Biochemist: A tryptophan stands out on a helix rich in leucine and methionine in this target, a histidine kinase from the Bacteroidota/Chlorobiota group.

The target sequence is MGGGGGGHTEAAEHIDAARRSLGRMNELIEDMLTLTWSRREADEDEVAPVGFRDVAERCWPEVEGRKSSLTVETDANIVAHEGRLQQLLENLFRNAIEHGGEDVVVVVGLLSAEAPENETSAEGFFVEDDGPGIPEEKREKVLETGYTTTEDGTGLGLSIAWSVADSHGWDLSITDGREGGARFEIREAQVQQ

The starting 63-residue minibinder is SVMDEIEEVIEKIRNAQTYDEVENALYELRALINQAARQGVPIEDLENALARFNKYWLEFMRR

Here is the predicted structure of the unmutated complex.
């Protein structure tokens, strides 16, 4: 029973697939425009001490019906371009919420608070979630392009977070979160308490 | 051809020095990709062009 009707159905399916692919490409271009405009505005700021709690809470998206939460473990300042730091946090938080499920927990804090009493070389901060994490073999690639880890243009967010870190001379890396999720460590960011 | 124009836009983003140049390249790319799709250019060719463009856009954003 695989008759001639299949020809029309297959053509319709190919047209729909092409339309969906074109739609995704247009969405990616729109995301690039939005991120470019956001970066243009962020570049109006100078490097200065930025209250990390205030910026993190401001970046946390309020999504009705979600039980996701943010825990900020520090009141320190980070020396940064405030708008660019905001862009980094917004993109890391969006990544966690989009991939971590309805009740994802995100924790931010200082790397030095976890150091066992020795290293000033651990200066910086982290963003950690309890979602599915990022497989070790994909970590370098997701920072370079962003598109290989997710279905649609939202993968640009990790690449933008990395670009913000790079622009400050910071070292962003991905490790395992304590609850199995992703942990983004941003080293060499100057902390002021 | 529309693909030749897309190649020119990829070169524009590769050489971009200002936000205006980046934004203009993005507008041009969007228009040309939609035009190329209407002209029947295979979608995978457009996806590959966008990926090449994206690479240079990210290099700009790292500055």

How do they meet?

Structural biologist: Every structure and binding outcome here is computed, not measured. The binder's second and third helices cover the target's greasy M25, I29, M32 and L33 and reach that tryptophan, W37, with R39 and R40 just beyond.

Biochemist: Are the replacements N34H and W57F likely to hurt the interaction?

Structural biologist: No, predicted binding stays about the same, so we stay with the starting design. H34 preserves the hydrogen bond to target N26. On helix 3, F57 still covers target M32 and L35 but gives up L156, I160 and a hydrogen bond to T36. Binder M61 picks up L35 and T36, perhaps compensating.

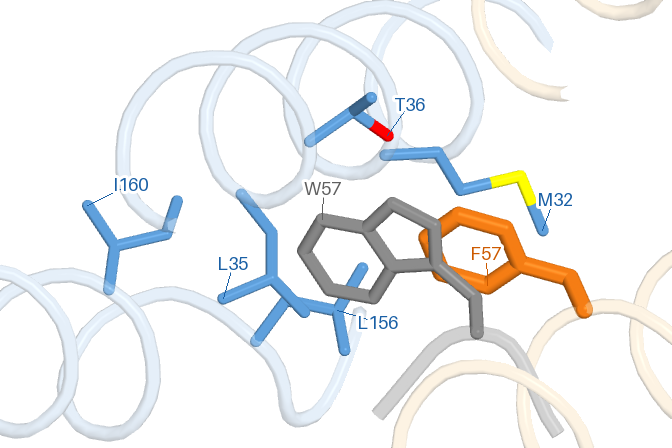
W57F beside target M32, L35, T36, L156 and I160, with the old side chain gray, the new one orange and target residues blue. Here and below, any dashes link polar atoms that lie close in one sampled model; the text counts only contacts that most of the models share.

Biochemist: Would you keep or drop a variant with L26F, R30M and L50V?

Structural biologist: Predicted binding doesn't shift, so it isn't adopted. The larger F26 adds target I29, while the shorter V50 loses L28. Uncharged M30 still lies against target I29 but cannot form the salt bridge to E30. Gains and losses may cancel.

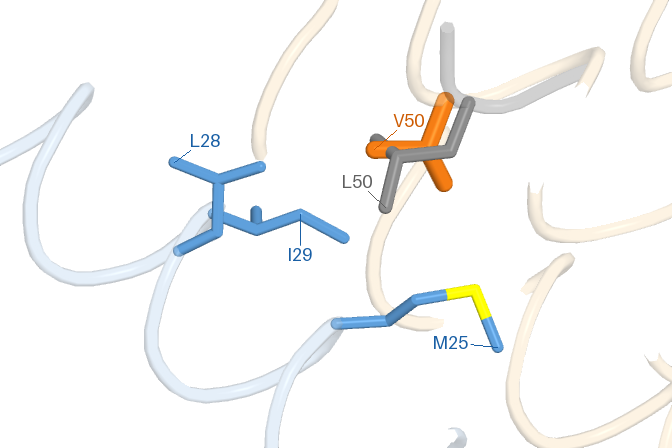
L50V with target M25, L28 and I29.

Biochemist: Tell me whether E23K, L58I and R63F leave binding better or worse.

Structural biologist: Far worse in the prediction, and the binder can't be placed reliably. E23 normally pairs with target R40 and touches W37, so a positive lysine might be repelled. But L58, against target T145 and S159, and the loop residue R63 change too, so the cause is uncertain.

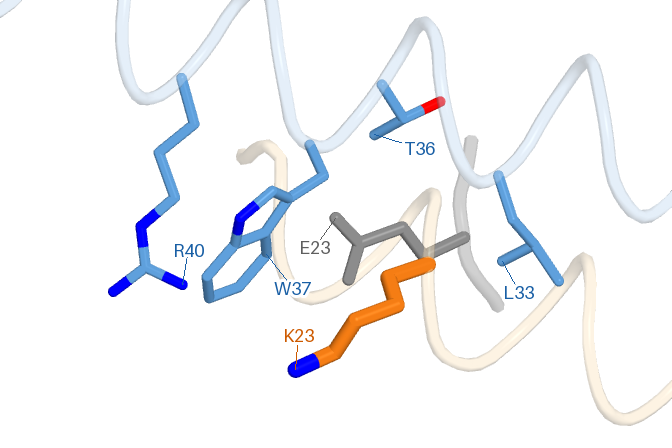
E23K with target L33, T36, W37 and R40.

Biochemist: Do Y27Q, I43M and L50F improve binding, or are they a liability?

Structural biologist: Neither; they look neutral in the model and aren't carried forward. Q27 still touches target L33, and M43 trades M25 for S21 and L22. The F50 ring reaches further than leucine, adding target M32 and Y147, while binder N54 loses M32.

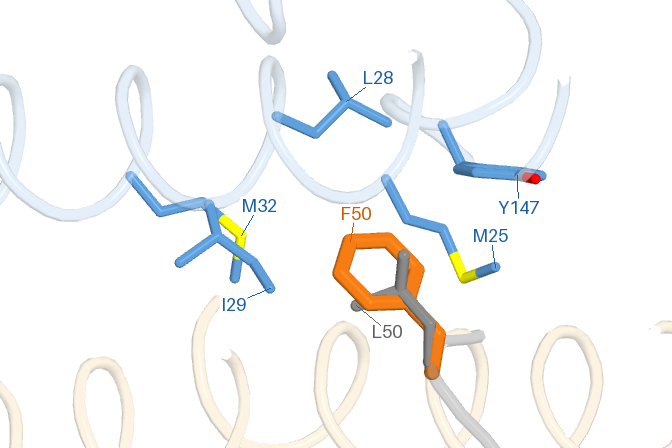
L50F with target M25, L28, I29, M32 and Y147.

Biochemist: Would Y27V with M61I hurt?

Structural biologist: No, the predicted interaction is much the same, and nothing is adopted. Small V27 only grazes target L33. I61 loses target I160 but retains the backbone hydrogen bond to R39, which needs no particular side chain.

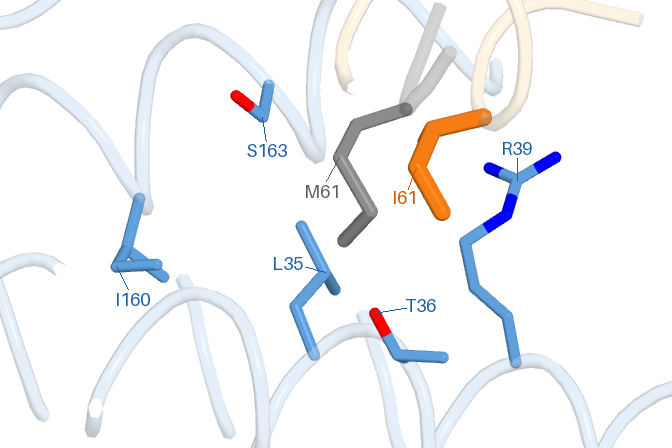
M61I with target L35, T36, R39, I160 and S163.

Biochemist: Keep or drop L26F with L29Y, both on helix 2?

Structural biologist: Either way, expected binding holds level, so we leave them out. F26 again adds target I29 to M32 and L33, and Y29 touches I29 just as leucine does. The rings seem to fit without offering an advantage.

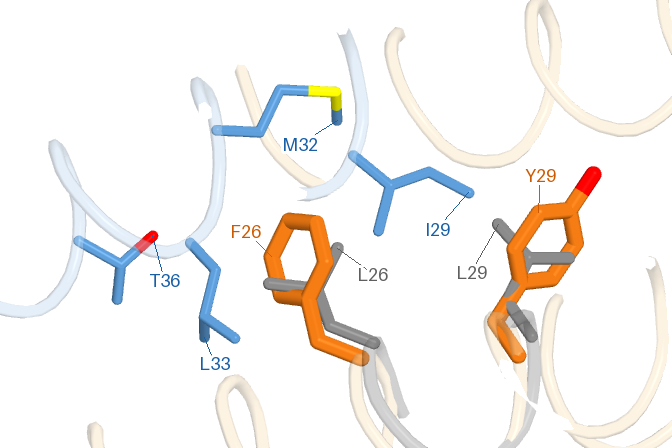
L26F and L29Y with target I29, M32, L33 and T36.

Biochemist: Is binding better or worse with E23Y, R30T and I43T?

Structural biologist: Neither; it is predicted to be about equal, and the start stands. The salt bridges to target R40 and E30 both go, and T43 exchanges M25 for S21. Y23 lies against target L33 and W37, so ring contact may make up for lost charge pairing.

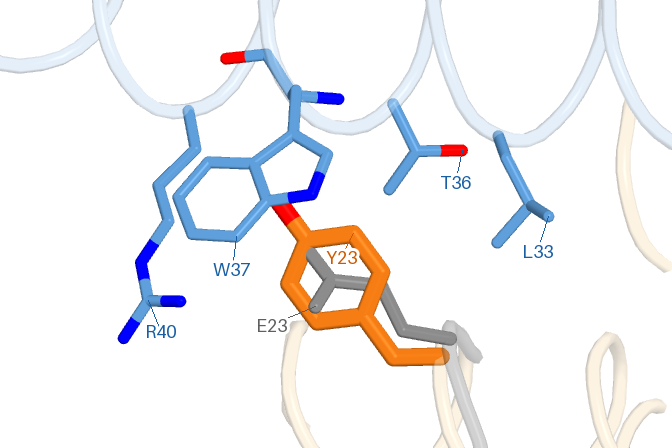
E23Y with target L33, T36, W37 and R40.

Biochemist: Are Y19F and W57F an improvement or a liability?

Structural biologist: They improve predicted binding, and this variant becomes the best design so far. Without the hydroxyl, F19 on helix 2 loses the hydrogen bond to target D43, but it stays against R39 and R40, adds T36 and makes a backbone hydrogen bond to R40. F57 again settles on target M32 and L35. Since W57F is neutral alongside N34H, Y19F may be the helpful part, though it never appears alone.

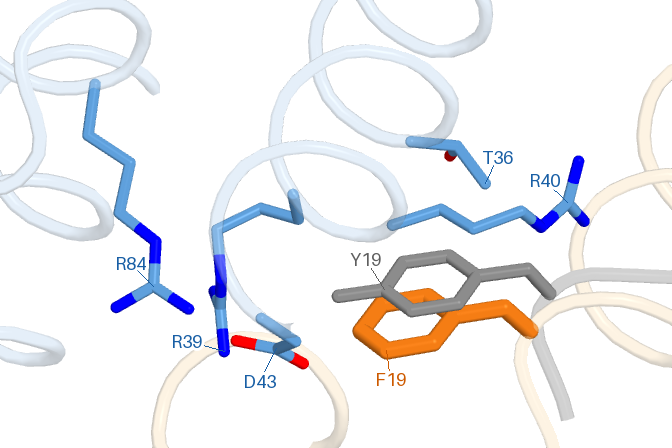
Y19F with target T36, R39, R40, D43 and R84.

Biochemist: On that new background, are R30K, I43V and R62Y likely to do harm?

Structural biologist: No, modelled binding hardly moves, so they aren't retained. K30 preserves the salt bridge to target E30, and the shorter V43 loses M25. At the end of helix 3, Y62 leaves target W162 for R39, R84, Q87, I160, S163 and V164, hydrogen bonding to Q87 and, through backbone, to R84. Losses elsewhere might offset that broad contact.

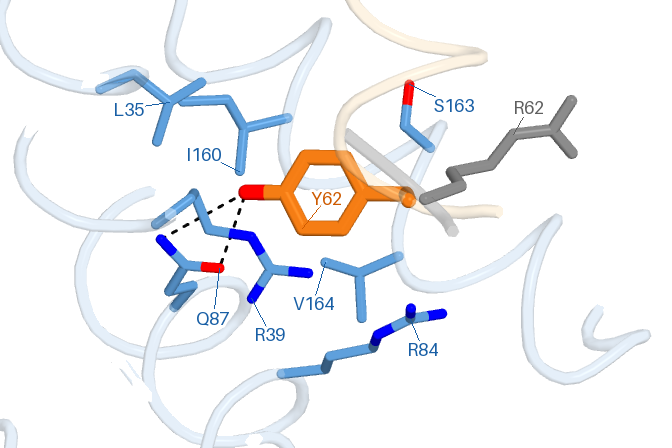
R62Y, with the old binder laid onto the new pose, among target R39, R84, Q87, I160, S163 and V164.

Biochemist: Would you keep L29Y with F53W?

Structural biologist: Drop them; predicted binding suffers. Y29 still touches target I29 and W53 still touches M32, so the contacts don't explain it. L29Y is tolerated alongside L26F, which casts suspicion on the bulkier tryptophan or on the pairing.

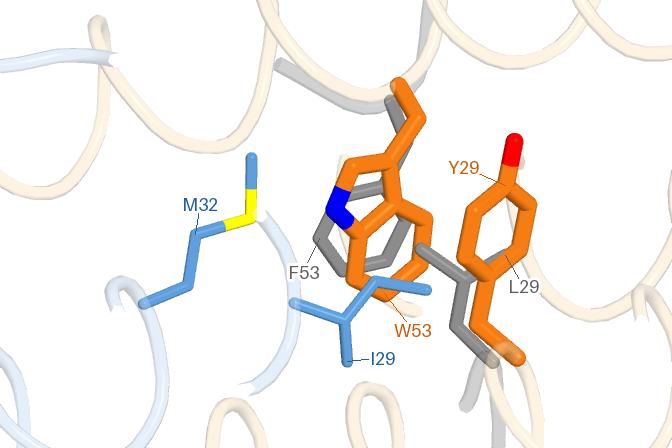
L29Y and F53W with target I29 and M32.

Biochemist: How do L26V, N34F and L58M compare with the best design so far?

Structural biologist: About equal in predicted binding, so it stays, although this variant sits differently on the target. V26 retains target M32 and L33. F34 exchanges a hydrogen bond to target N26 for packing against N26 and T145, while M58 leaves S159 and finds no lasting partner.

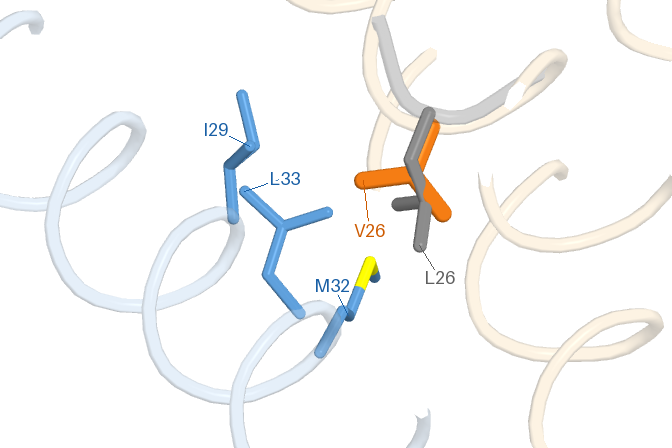
L26V, with the old binder laid onto the new pose, near target I29, M32 and L33.

Biochemist: Do D20E, E47R and F57I help, or are they a liability?

Structural biologist: A large liability, according to the prediction. E20 has the same charge as aspartate yet loses the salt bridge to target R40. R47 abandons target M25 and a hydrogen bond to S21 for T150. I57 loses target L35 and only brushes M32. Weakening these separate footholds together may be too much.

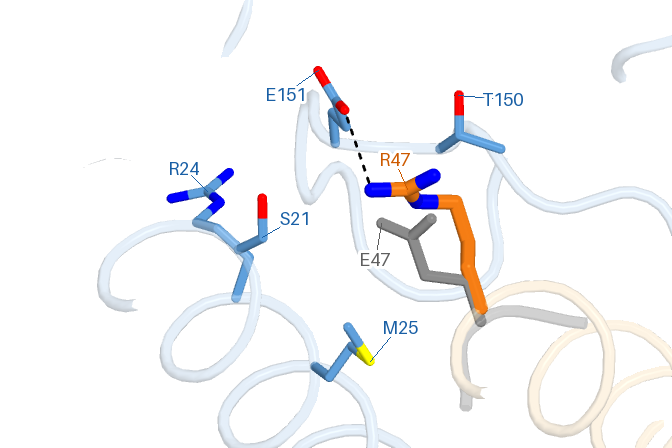
E47R with target S21, R24, M25, T150 and E151.

Biochemist: Are L26I, N54V and R62Y likely to weaken the interaction?

Structural biologist: No, they are predicted to help, giving a new best design so far. I26 holds target M32 and L33 as leucine does. V54, on helix 3, puts a nonpolar side chain against target M32 and adds L28, which should suit that greasy surface. Y62 again spans target R39, R84, Q87 and the I160 to V164 stretch. It makes those same contacts in a neutral variant, so its companions probably matter.

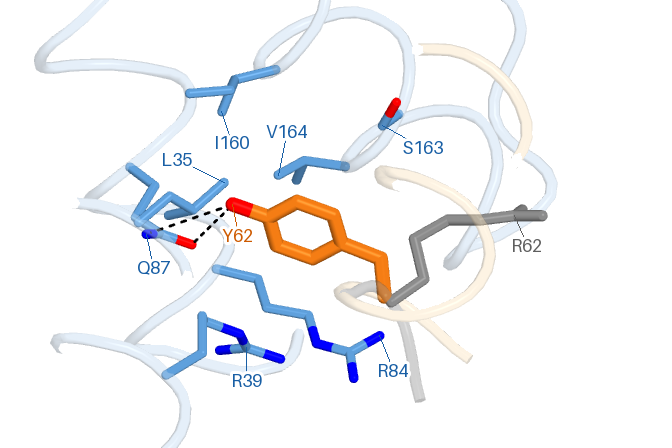
R62Y, with the old binder laid onto the new pose, beside target R39, R84, Q87, I160, S163 and V164.

Biochemist: Keep or drop R30K, L50F and M61I on top of that?

Structural biologist: Drop them; expected binding falls. K30 still pairs with target E30. F50 gains target I29, M32 and Y147 but loses T149, and binder V54 loses L28, possibly through crowding. This time I61 lacks the backbone hydrogen bond to target R39. Each replacement appears in an earlier neutral variant, so context seems to count.

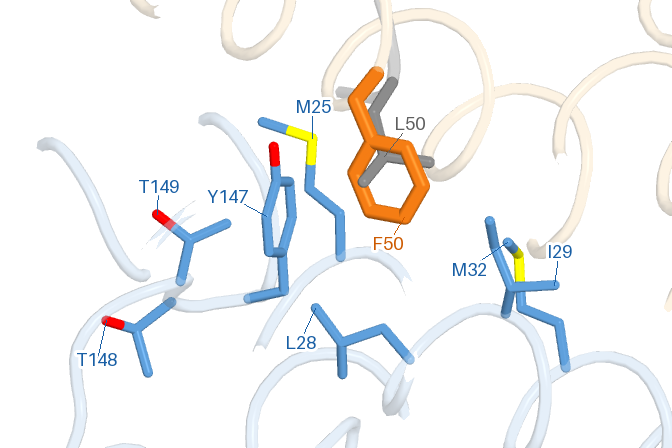
L50F with target M25, L28, I29, M32, Y147 and T149.

Biochemist: Tell me how binding fares with E23W and F57I.

Structural biologist: It looks about equal in the model, so neither is taken up. W23 trades the salt bridge to target R40 for a broad face against L33, T36 and W37. I57 holds target M32 but loses L35. That suggests F57I alone doesn't account for the large fall with D20E and E47R.

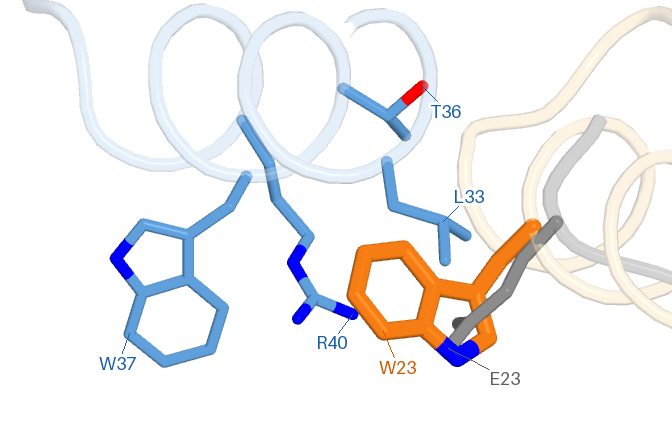
E23W with target L33, T36, W37 and R40.

Biochemist: Are F19M, E23S and L46A a benefit or a liability?

Structural biologist: A predicted liability, so they are left behind. M19 touches target T36 and R39 but lets go of R40. S23 also loses R40 and, unlike the aromatics at that position, offers little surface in return. A46 still meets target M25, with less side chain. Any of these could contribute.

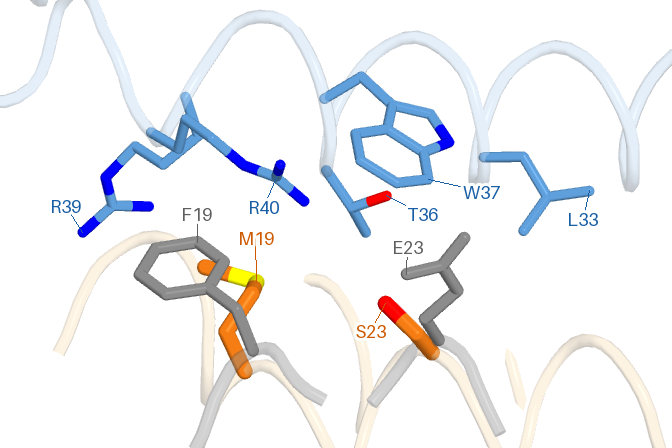
F19M and E23S with target L33, T36, W37, R39 and R40.

Biochemist: Would Y27R with M61F hurt the interaction?

Structural biologist: Yes, predicted binding is far worse. R27 only skims target L33 and W37, though valine's similarly thin contact is tolerated. F61 touches target L35, T36 and R39 but loses the backbone hydrogen bond to R39. A rigid ring may fit poorly there, or the added charge may be unwelcome; the pair doesn't separate them.

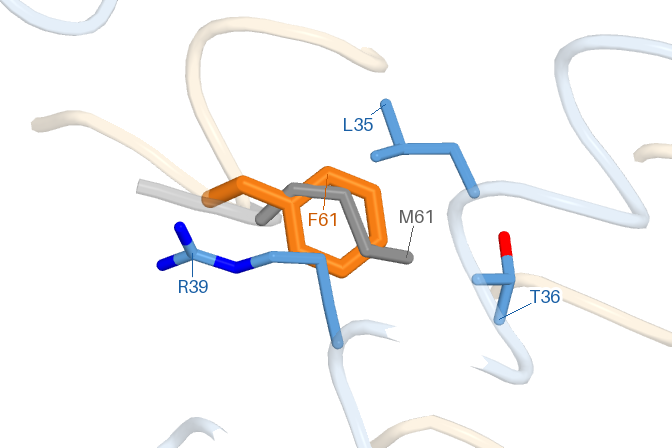
M61F with target L35, T36 and R39.

Biochemist: Which design comes out best overall?

Structural biologist: The one carrying Y19F, L26I, N54V, W57F and R62Y. It is predicted to bind far better than the start, with a confidently modelled interface.

Its sequence is SVMDEIEEVIEKIRNAQTFDEVENAIYELRALINQAARQGVPIEDLENALARFVKYFLEFMYR

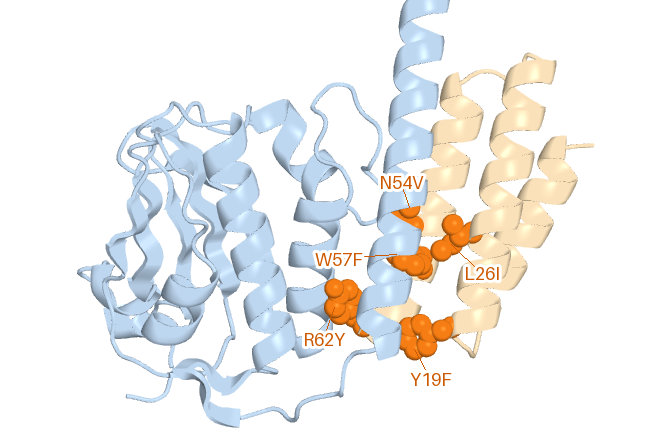
The final complex, with the target pale blue, the binder pale orange and side chains that differ from the start as orange spheres.

Biochemist: What does this target want from a binder?

Structural biologist: The predictions favor a nonpolar core of moderate bulk. Binder I26, L46, L50, F53, V54 and F57 cover the target's M25, L28, M32, L33 and L35, and larger rings at binder positions 26, 50 and 53 show no advantage.

Around target R39 and R40, they favor phenylalanine at binder position 19, aspartate at 20, glutamate or an aromatic at 23, and flexible methionine at 61. Binder Y62 extends the interface to target R84 and Q87. Further along, binder E47 hydrogen bonds to target S21, and R30 pairs with target E30, though that bridge seems dispensable.

The predictions argue against new positive charges at binder positions 23, 27 and 47, phenylalanine at 61, and trimming 19, 23 and 46 together. Those cautions all come from combined replacements, so no single residue can be blamed with certainty.